Q: What is the starting design, and how does it sit on its target, a bacterial cupin type-2 domain-containing protein?

Target sequence: MSGRIDVKRVPKPWGHEIIWAHTDRYCGKILHVKAGEQLSVQYHERKDETVYLLSGELRYWVALGDAPLEDQRLQAGDAFRITPGTVHYMEAVTDCDVLEVSTPELDDVVRIKDRYGREGTNAP

Starting nanobody: EVQLVESGGGLVQAGESLRLSCAASGSTDGIIITGWYRQPPGKQREGVAAIIGDSPPRYAESVKGRFAISKANAKNTVYLQMNSLRPEDTAVYYCKVHKKLQDYWGQGTQVTVSS

The predicted pose of the binder on its target:
């Protein structure tokens, strides 16, 4: 059904996310990551996502295949696709806004390392 | 502040093995990534092997099955066992630790593999 939807704001230890689209076919988010903060080192079992760095200075670490994590050196305006199984994480040098589009699996996160004590969970 | 000291490099013949060591000291809490990188002559530095937290090790395809990274947490030491060495493994090998927004590197140790 076409219409206005309720935008969801989700507090996170590193800032917050805004879920502005979520259907059975796709999800759209804005991640606001505060300067000096980081997301967990994680991968997804089914979720296929693409991030776009809208603003700020971000270190974006990705392990392509079985290789070690490497900073992809994203600049504002760059995009990067994360396929299922790909280990990744981000660290904000300045306040950052990151756009994310993905398949719809909101709870599909496996945390390998989390500064905020959420390892092995999918807690927000 | 983390200080890293590599050891164990040298000149070996193809097919031989070497074990590199990296001793870490200083403020070692909060380490996210511990790993080995190498810079072959005339090339950019590349990742060889790494451990993220306590997860299983990750390897570059070119060394998978020949090299093994391990940690001795009680000694704050990380190792790289390099087996079946090839001339293309010739490089300066660096230990690296990544904490949030901070990379700490060792000074490097030369590994030379002659044919």
């Amino acid at each position: 059904m076409s219409g206005r939807i309720d935008v969801k704001r989700v507090p996170k230890p590193w800032g917050h996310e805004i879920i502005w689209a979520h259907t059975d076919r796709y999800c759209g988010k804005i991640l606001h990551v505060k300067a000096g903060e980081q997301l967990s080192v994680q991968y997804h079992e089914r979720k296929d996502e693409t991030v776009y760095l809208l603003s700020g200075e971000l270190r974006y670490w990705v392990a392509l295949g079985d290789a070690p994590l490497e900073d992809q050196r994203l600049q504002a305006g760059d995009a990067f696709r994360i396929t299922p199984g790909t280990v990744h994480y981000m660290e904000a040098v300045t306040d950052c806004d990151v756009l994310e589009v993905s398949t719809p699996e909101l709870d599909d996160v496996v945390r390998i390392k989390d500064r905020y004590g959420r390892e092995g969970t999918n807690a927000p | 502040e983390v200080q890293l000291v590599e050891s164990g490099g040298g000149l070996v013949q193809a097919g031989e093995s070497l074990r590199l060591s990296c001793a870490a000291s200083g403020s070692t809490d909060g380490i996210i990534i511990t790993g080995w990188y190498r810079q072959p002559p005339g090339k950019q530095r590349e990742g060889v092997a790494a451990i993220i937290g306590d997860s299983p090790p990750r390897y570059a395809e070119s060394v998978k099955g020949r090299f093994a990274i391990s940690k001795a947490n009680a000694k704050n030491t990380v190792y790289l066992q390099m087996n079946s060495l090839r001339p293309e493994d010739t490089a300066v090998y660096y230990c690296k630790v990544h904490k949030k927004l901070q990379d700490y590197w060792g000074q490097g140790t030369q590994v030379t593999v002659s044919s």

A: These structures and their effects on binding are a model's presumably reasonable guesses, and none is measured. Numbering is sequential along each chain.

The binder's CDR1 sets I32 against target Y89 and I33 against target L69. In CDR2, I52 meets target V41, L69 and I112, while R58, Y59 and framework K64 engage the target loop around D66. In CDR3, H98 and L101 hydrogen-bond to E91 on a target strand, and K100 lies beside target G36. Each trial is compared with the baseline, the best design so far.

Q: What happens in the first trial, I31Y+Y59L?

A: Predicted binding is reduced. I31 in CDR1 only grazes target K113, and Y59 in CDR2 forms a backbone hydrogen bond with target D66. The variant has no reliable placement, and either change could be responsible.

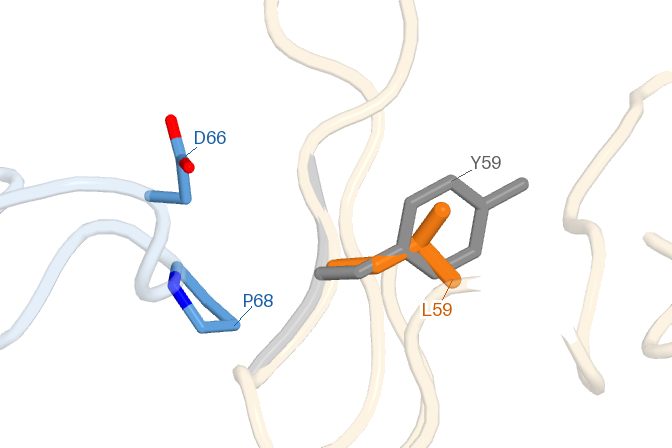
Y59L near target D66 and P68, with the old side chain gray, the new one orange and target residues blue. The close-ups each come from a single predicted structure, whose polar contacts are dashed; some don't hold up in repeat predictions, and the text doesn't count them.

Q: And I52Y?

A: Predicted affinity is lower. This CDR2 isoleucine nestles among hydrophobic target residues V41, L69 and I112. Tyrosine, which leaves the pose uncertain, may be too bulky or polar there.

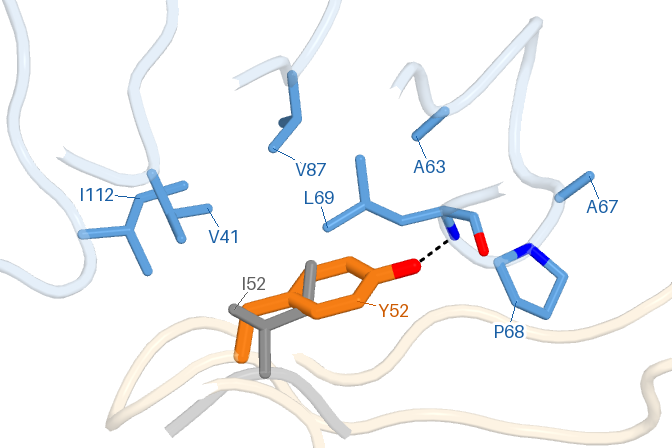
I52Y with target V41, L69 and I112.

Q: How does R58Y fare?

A: It is computed to be unfavorable. R58 in CDR2 hydrogen-bonds to the backbone of target G65 and A67. With tyrosine the model finds no convincing arrangement, plausibly because a ring cannot match arginine's reach and multiple hydrogen-bond donors.

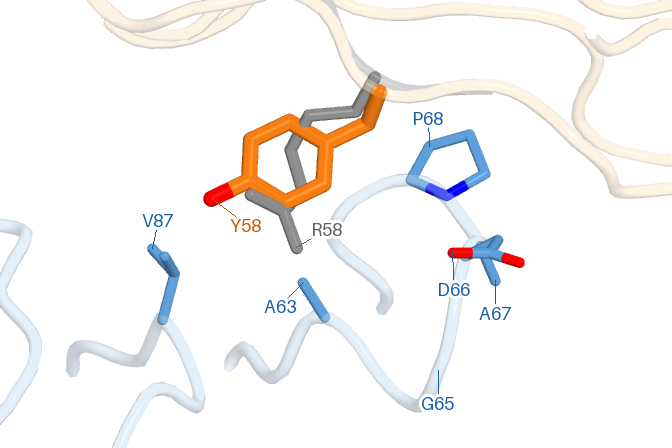
R58Y with target G65, D66 and A67.

Q: What about Y59R+K100F?

A: The modelled interface improves, and both changes enter the baseline. Binder R59 keeps the backbone bond to target D66. In CDR3, F100 gives up lysine's hydrogen bond to target G36 but adds contact with E37 and E91. It also removes a positive charge near target R115, which may help, though this trial cannot divide the credit. Binder I32 and R58 lose contact with target Y89 and A63, respectively.

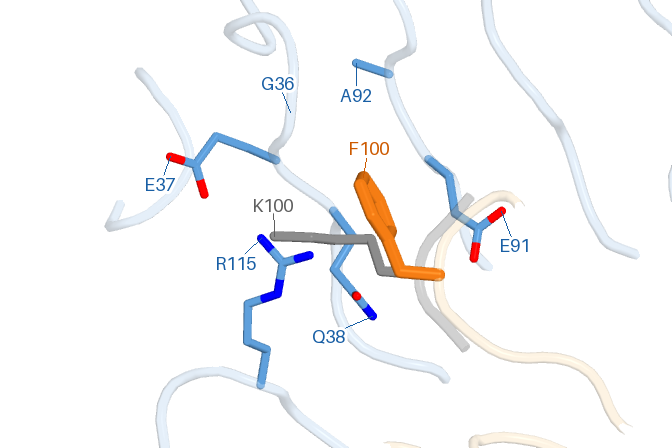
K100F with target G36, E37, Q38, E91 and R115.

Q: What does D29S do?

A: Predicted binding is essentially unchanged, so the baseline stays. Neither side chain at this CDR1 position holds a steady target contact. Elsewhere, binder L101 loses touch with target R59.

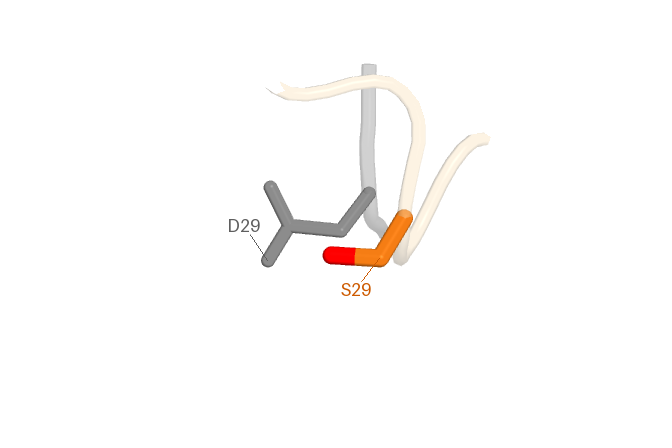
D29S, with no target residue near enough to draw.

Q: And I32E+R59A?

A: The design is less likely to bind, by the model, and its placement is unresolved. Binder I32 rests against target K113 in the baseline, while binder R59 bonds to the D66 backbone. Alanine could in principle keep that bond, but the two effects cannot be separated.

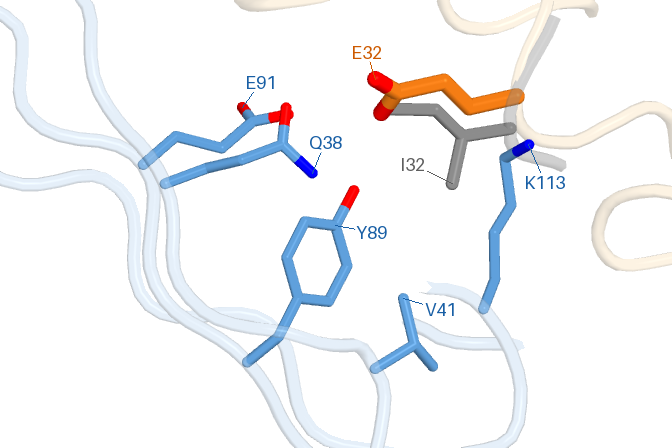
I32E with target Y89, E91 and K113.

Q: What about I32R alone?

A: Predicted affinity falls. The CDR1 isoleucine's contact with target K113 gives way to an uncertain pose. This spot may prefer a compact, nonpolar side chain to a charged one.

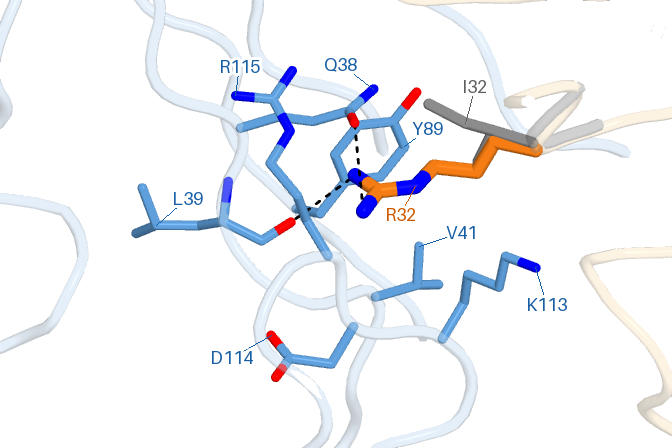
I32R with target Y89, K113 and R115.

Q: What does the reversion R59Y show?

A: Predicted binding is reduced, which isolates a benefit from arginine at binder position 59. Both residues make the same backbone bond to target D66, so the contacts do not explain it. Attraction to that acidic residue is one possibility.

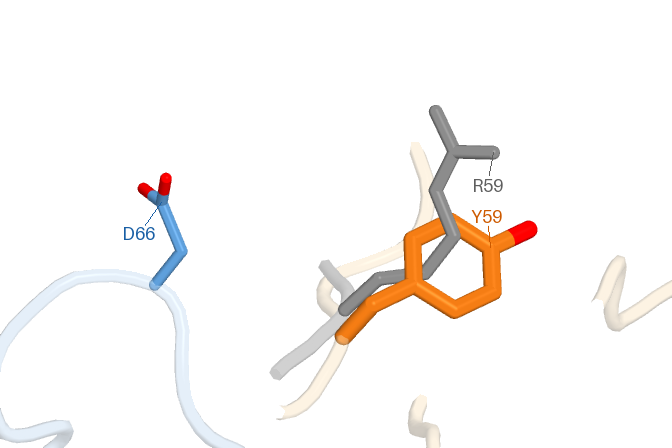
R59Y beside target D66.

Q: How does I33V+F100Y turn out?

A: The modelled interface deteriorates sharply, with no dependable pose. Valine shortens the CDR1 side chain touching target L69, while tyrosine adds a hydroxyl to the CDR3 ring beside target E37, Q38 and E91. Either small difference might disturb a close fit.

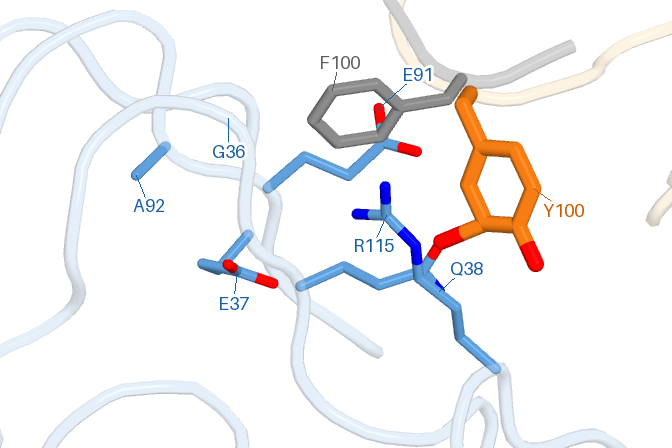
F100Y with target E37, Q38, E91 and R115.

Q: And L101P?

A: Predicted affinity is much lower, and the binder's position becomes unclear. L101 in CDR3 lies against target R59, E91 and V93, and its backbone hydrogen-bonds to E91. Proline lacks an amide hydrogen and constrains the loop, so it may spoil both bond and fit.

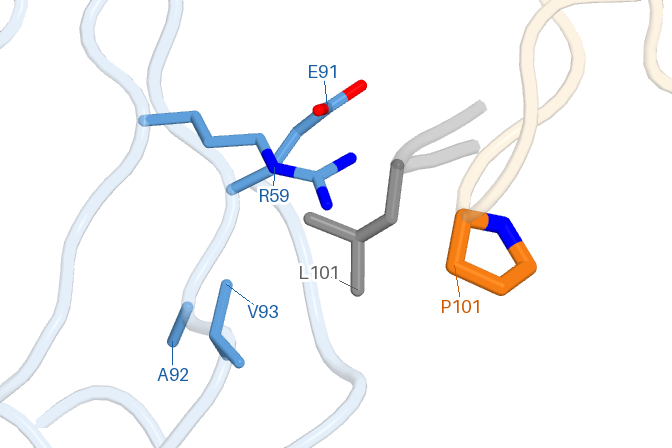
L101P with target R59, E91 and V93.

Q: What comes of I52F+R58K?

A: The pair is computed to be strongly unfavorable, and the model cannot settle on a placement. Phenylalanine might crowd the target's V41, L69 and I112 patch. Lysine keeps the charge but lacks the branched, planar tip with which arginine can bridge the target's G65 and A67 backbone.

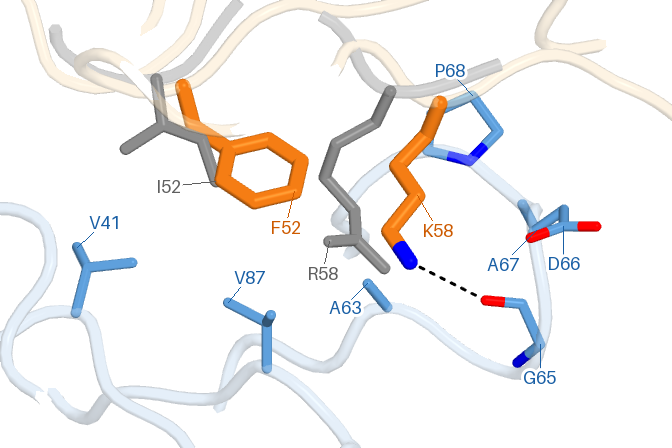
R58K and I52F with target V41, G65, A67 and V87.

Q: And R58V+H98I?

A: This design is far less likely to bind, by the model, and has no trustworthy pose. H98 in CDR3 leans on target W61 and hydrogen-bonds to Y89 and E91. Neither new side chain can form hydrogen bonds, so two polar anchors are presumably lost together.

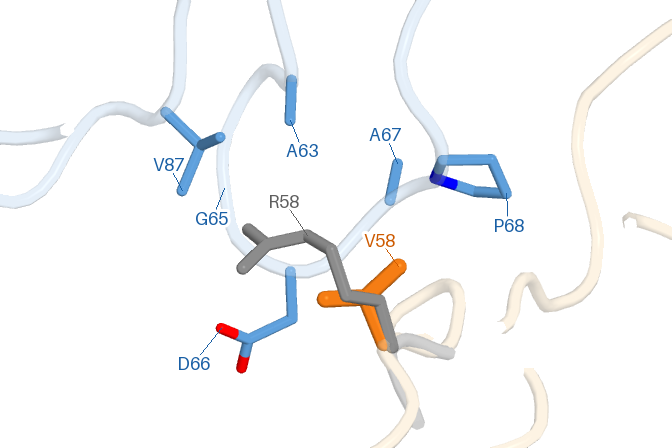
R58V laid onto the earlier design's pose, with target G65, D66 and A67.

Q: What about I31Q+L101M?

A: Predicted binding is greatly reduced, with no clear arrangement. Binder I31 only brushes target K113, whereas L101 fits against target R59, E91 and V93. Flexible methionine may fit less well than branched leucine, but the glutamine could also be responsible.

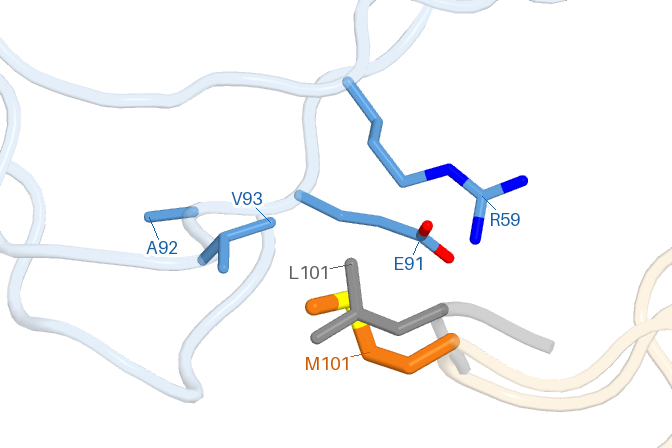
L101M with target R59, E91 and V93.

Q: What does G53Y do?

A: Predicted affinity is higher, and Y53 joins the baseline. The CDR2 glycine hardly reaches target K113, while tyrosine covers V41 and K113 and hydrogen-bonds to Q38, apparently filling unused space. Binder I33 gains contact with target W61, though I52 loses target V41 and I112.

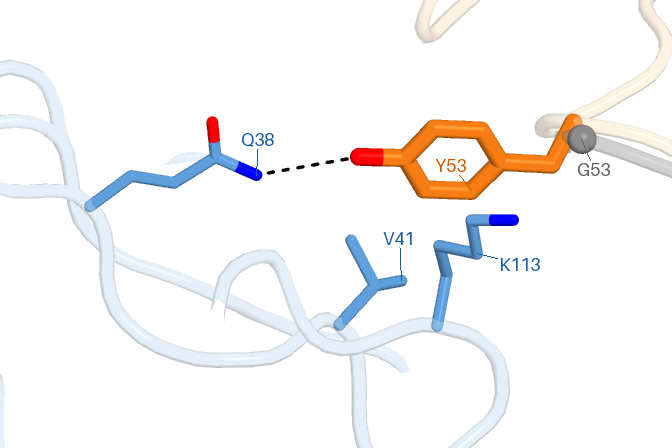
G53Y with target Q38, V41 and K113.

Q: And I32K+Y53L?

A: The modelled interface deteriorates badly. Binder K32 retains isoleucine's contact with target Y89 and adds a hydrogen bond to Q38. L53 loses tyrosine's bond to Q38 but touches target V41, I112 and K113, and binder D54 gains contacts along K113 to R115. These gains do not explain the result; burying lysine or losing the ring may outweigh them.

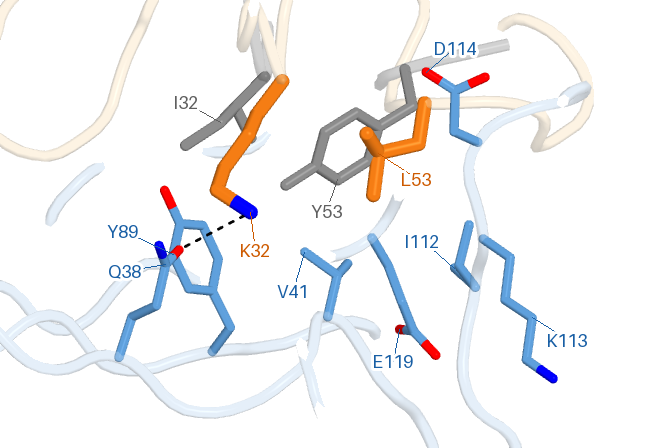
Y53L and I32K with target Q38, V41, Y89 and K113.

Q: How does I32H+S55I fare?

A: Predicted affinity drops steeply, and no firm pose emerges. Histidine puts a polar ring where binder I32 meets target Y89, and isoleucine enlarges a CDR2 serine that just skims target I112. Neither change is isolated.

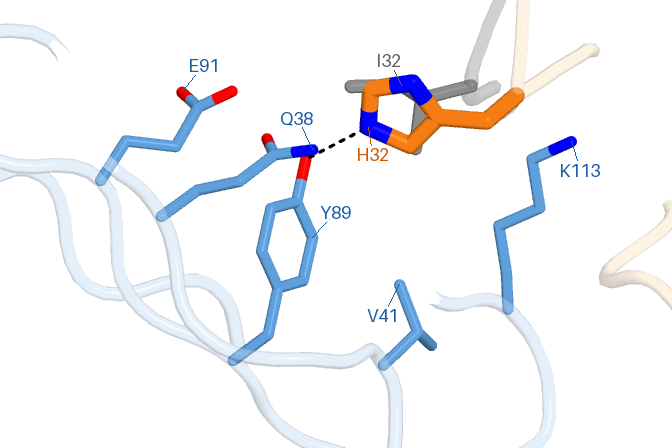
I32H with target Q38, Y89 and K113.

Q: What about D29S+F100R?

A: Predicted binding is improved, and both changes are carried forward. Where phenylalanine only lay against the target, R100 forms a salt bridge with E37 and hydrogen bonds to Q38 and the G36 backbone. S29 still makes no steady contact and was neutral earlier, so arginine probably supplies the gain. Binder R58 and L101 also gain contacts, while Y53 loses its bond to target Q38.

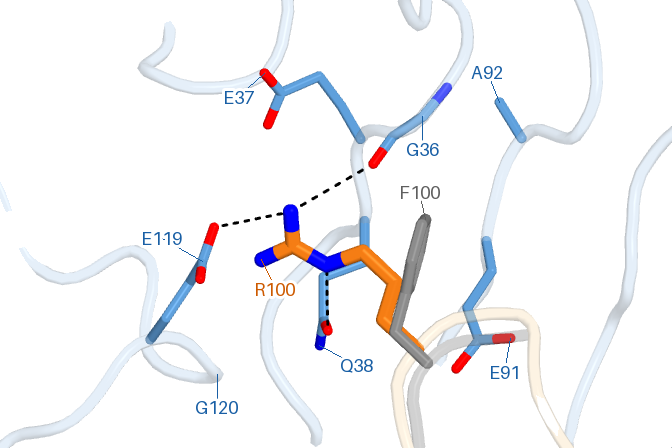
F100R with target G36, E37, Q38 and E91.

Q: And D54E+R100G?

A: The combination is computed to be highly unfavorable, leaving the placement in doubt. Glycine removes the side chain that bonds to target G36, E37 and Q38. Glutamate lengthens CDR2's D54, possibly upsetting its salt bridge with target R115.

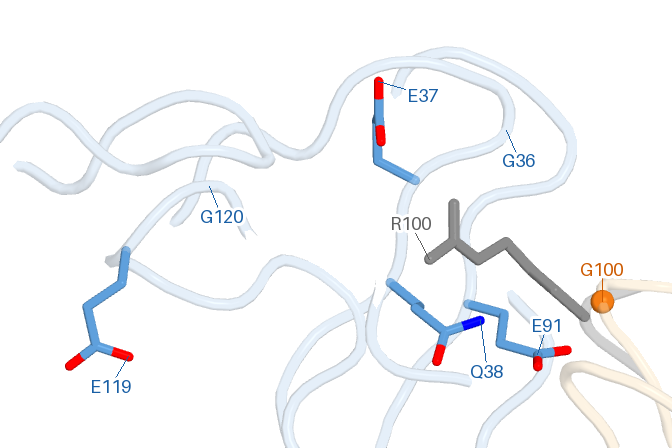
R100G with target G36, E37 and Q38.

Q: What happens with I33L+Y53P?

A: The design is much less likely to bind, by the model, and cannot be placed reliably. Leucine reshapes the binder's contact with target W61 and L69. Proline removes the ring spanning target V41, I112, K113 and D114, and may distort CDR2. Their shares of the loss are unknown.

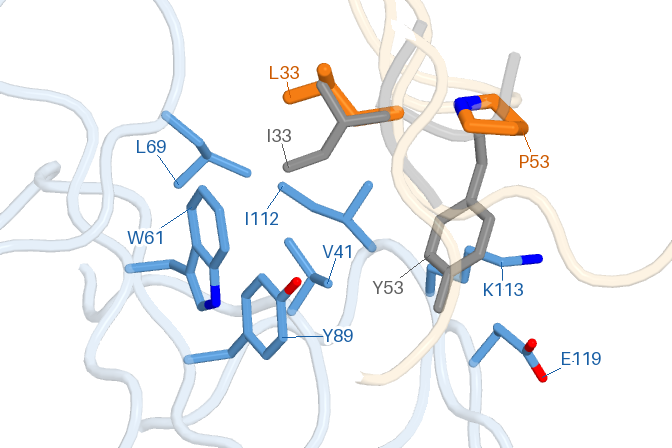
Y53P and I33L with target V41, W61, L69 and K113.

Q: Which design is best overall?

A: It is the start with D29S+G53Y+Y59R+K100R. Its predicted binding is greatly improved, and the model is confident in its interface.

Final sequence: EVQLVESGGGLVQAGESLRLSCAASGSTSGIIITGWYRQPPGKQREGVAAIIYDSPPRRAESVKGRFAISKANAKNTVYLQMNSLRPEDTAVYYCKVHKRLQDYWGQGTQVTVSS

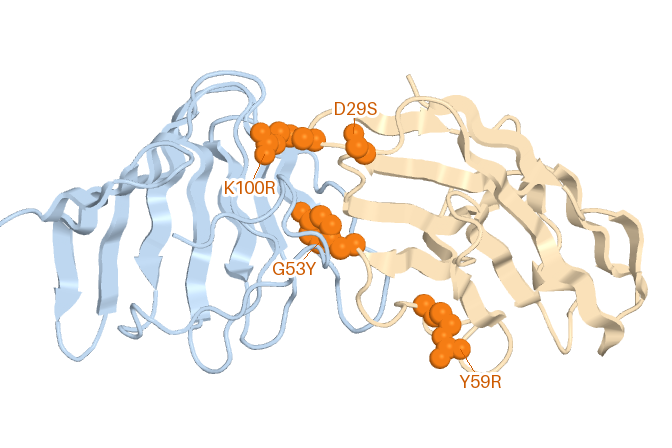
The final complex, with the target pale blue, the binder pale orange and side chains that differ from the start as orange spheres.

Q: What does this target want from a binder?

A: The predictions favor polar anchors around a close-fitting hydrophobic center. At the target's D66 loop, they favor arginine at binder positions 58 and 59, with K64 supplying a salt bridge. In CDR3, they favor R100 for the target's G36 to Q38 loop, while H98 bonds to target Y89 and E91 and L101 holds a backbone bond to E91.

Between these anchors, binder I32, I33 and I52 provide compact nonpolar surfaces for target Y89, W61 and L69. There is room for tyrosine at binder position 53, over target V41 and I112 to D114, with binder D54 pairing with target R115.

The predictions argue against charged or polar residues at binder position 32, aromatic rings at 52, replacing R58, and proline at 101. The cases for retaining binder I33, D54 and H98 are less certain, because each is changed only alongside another residue.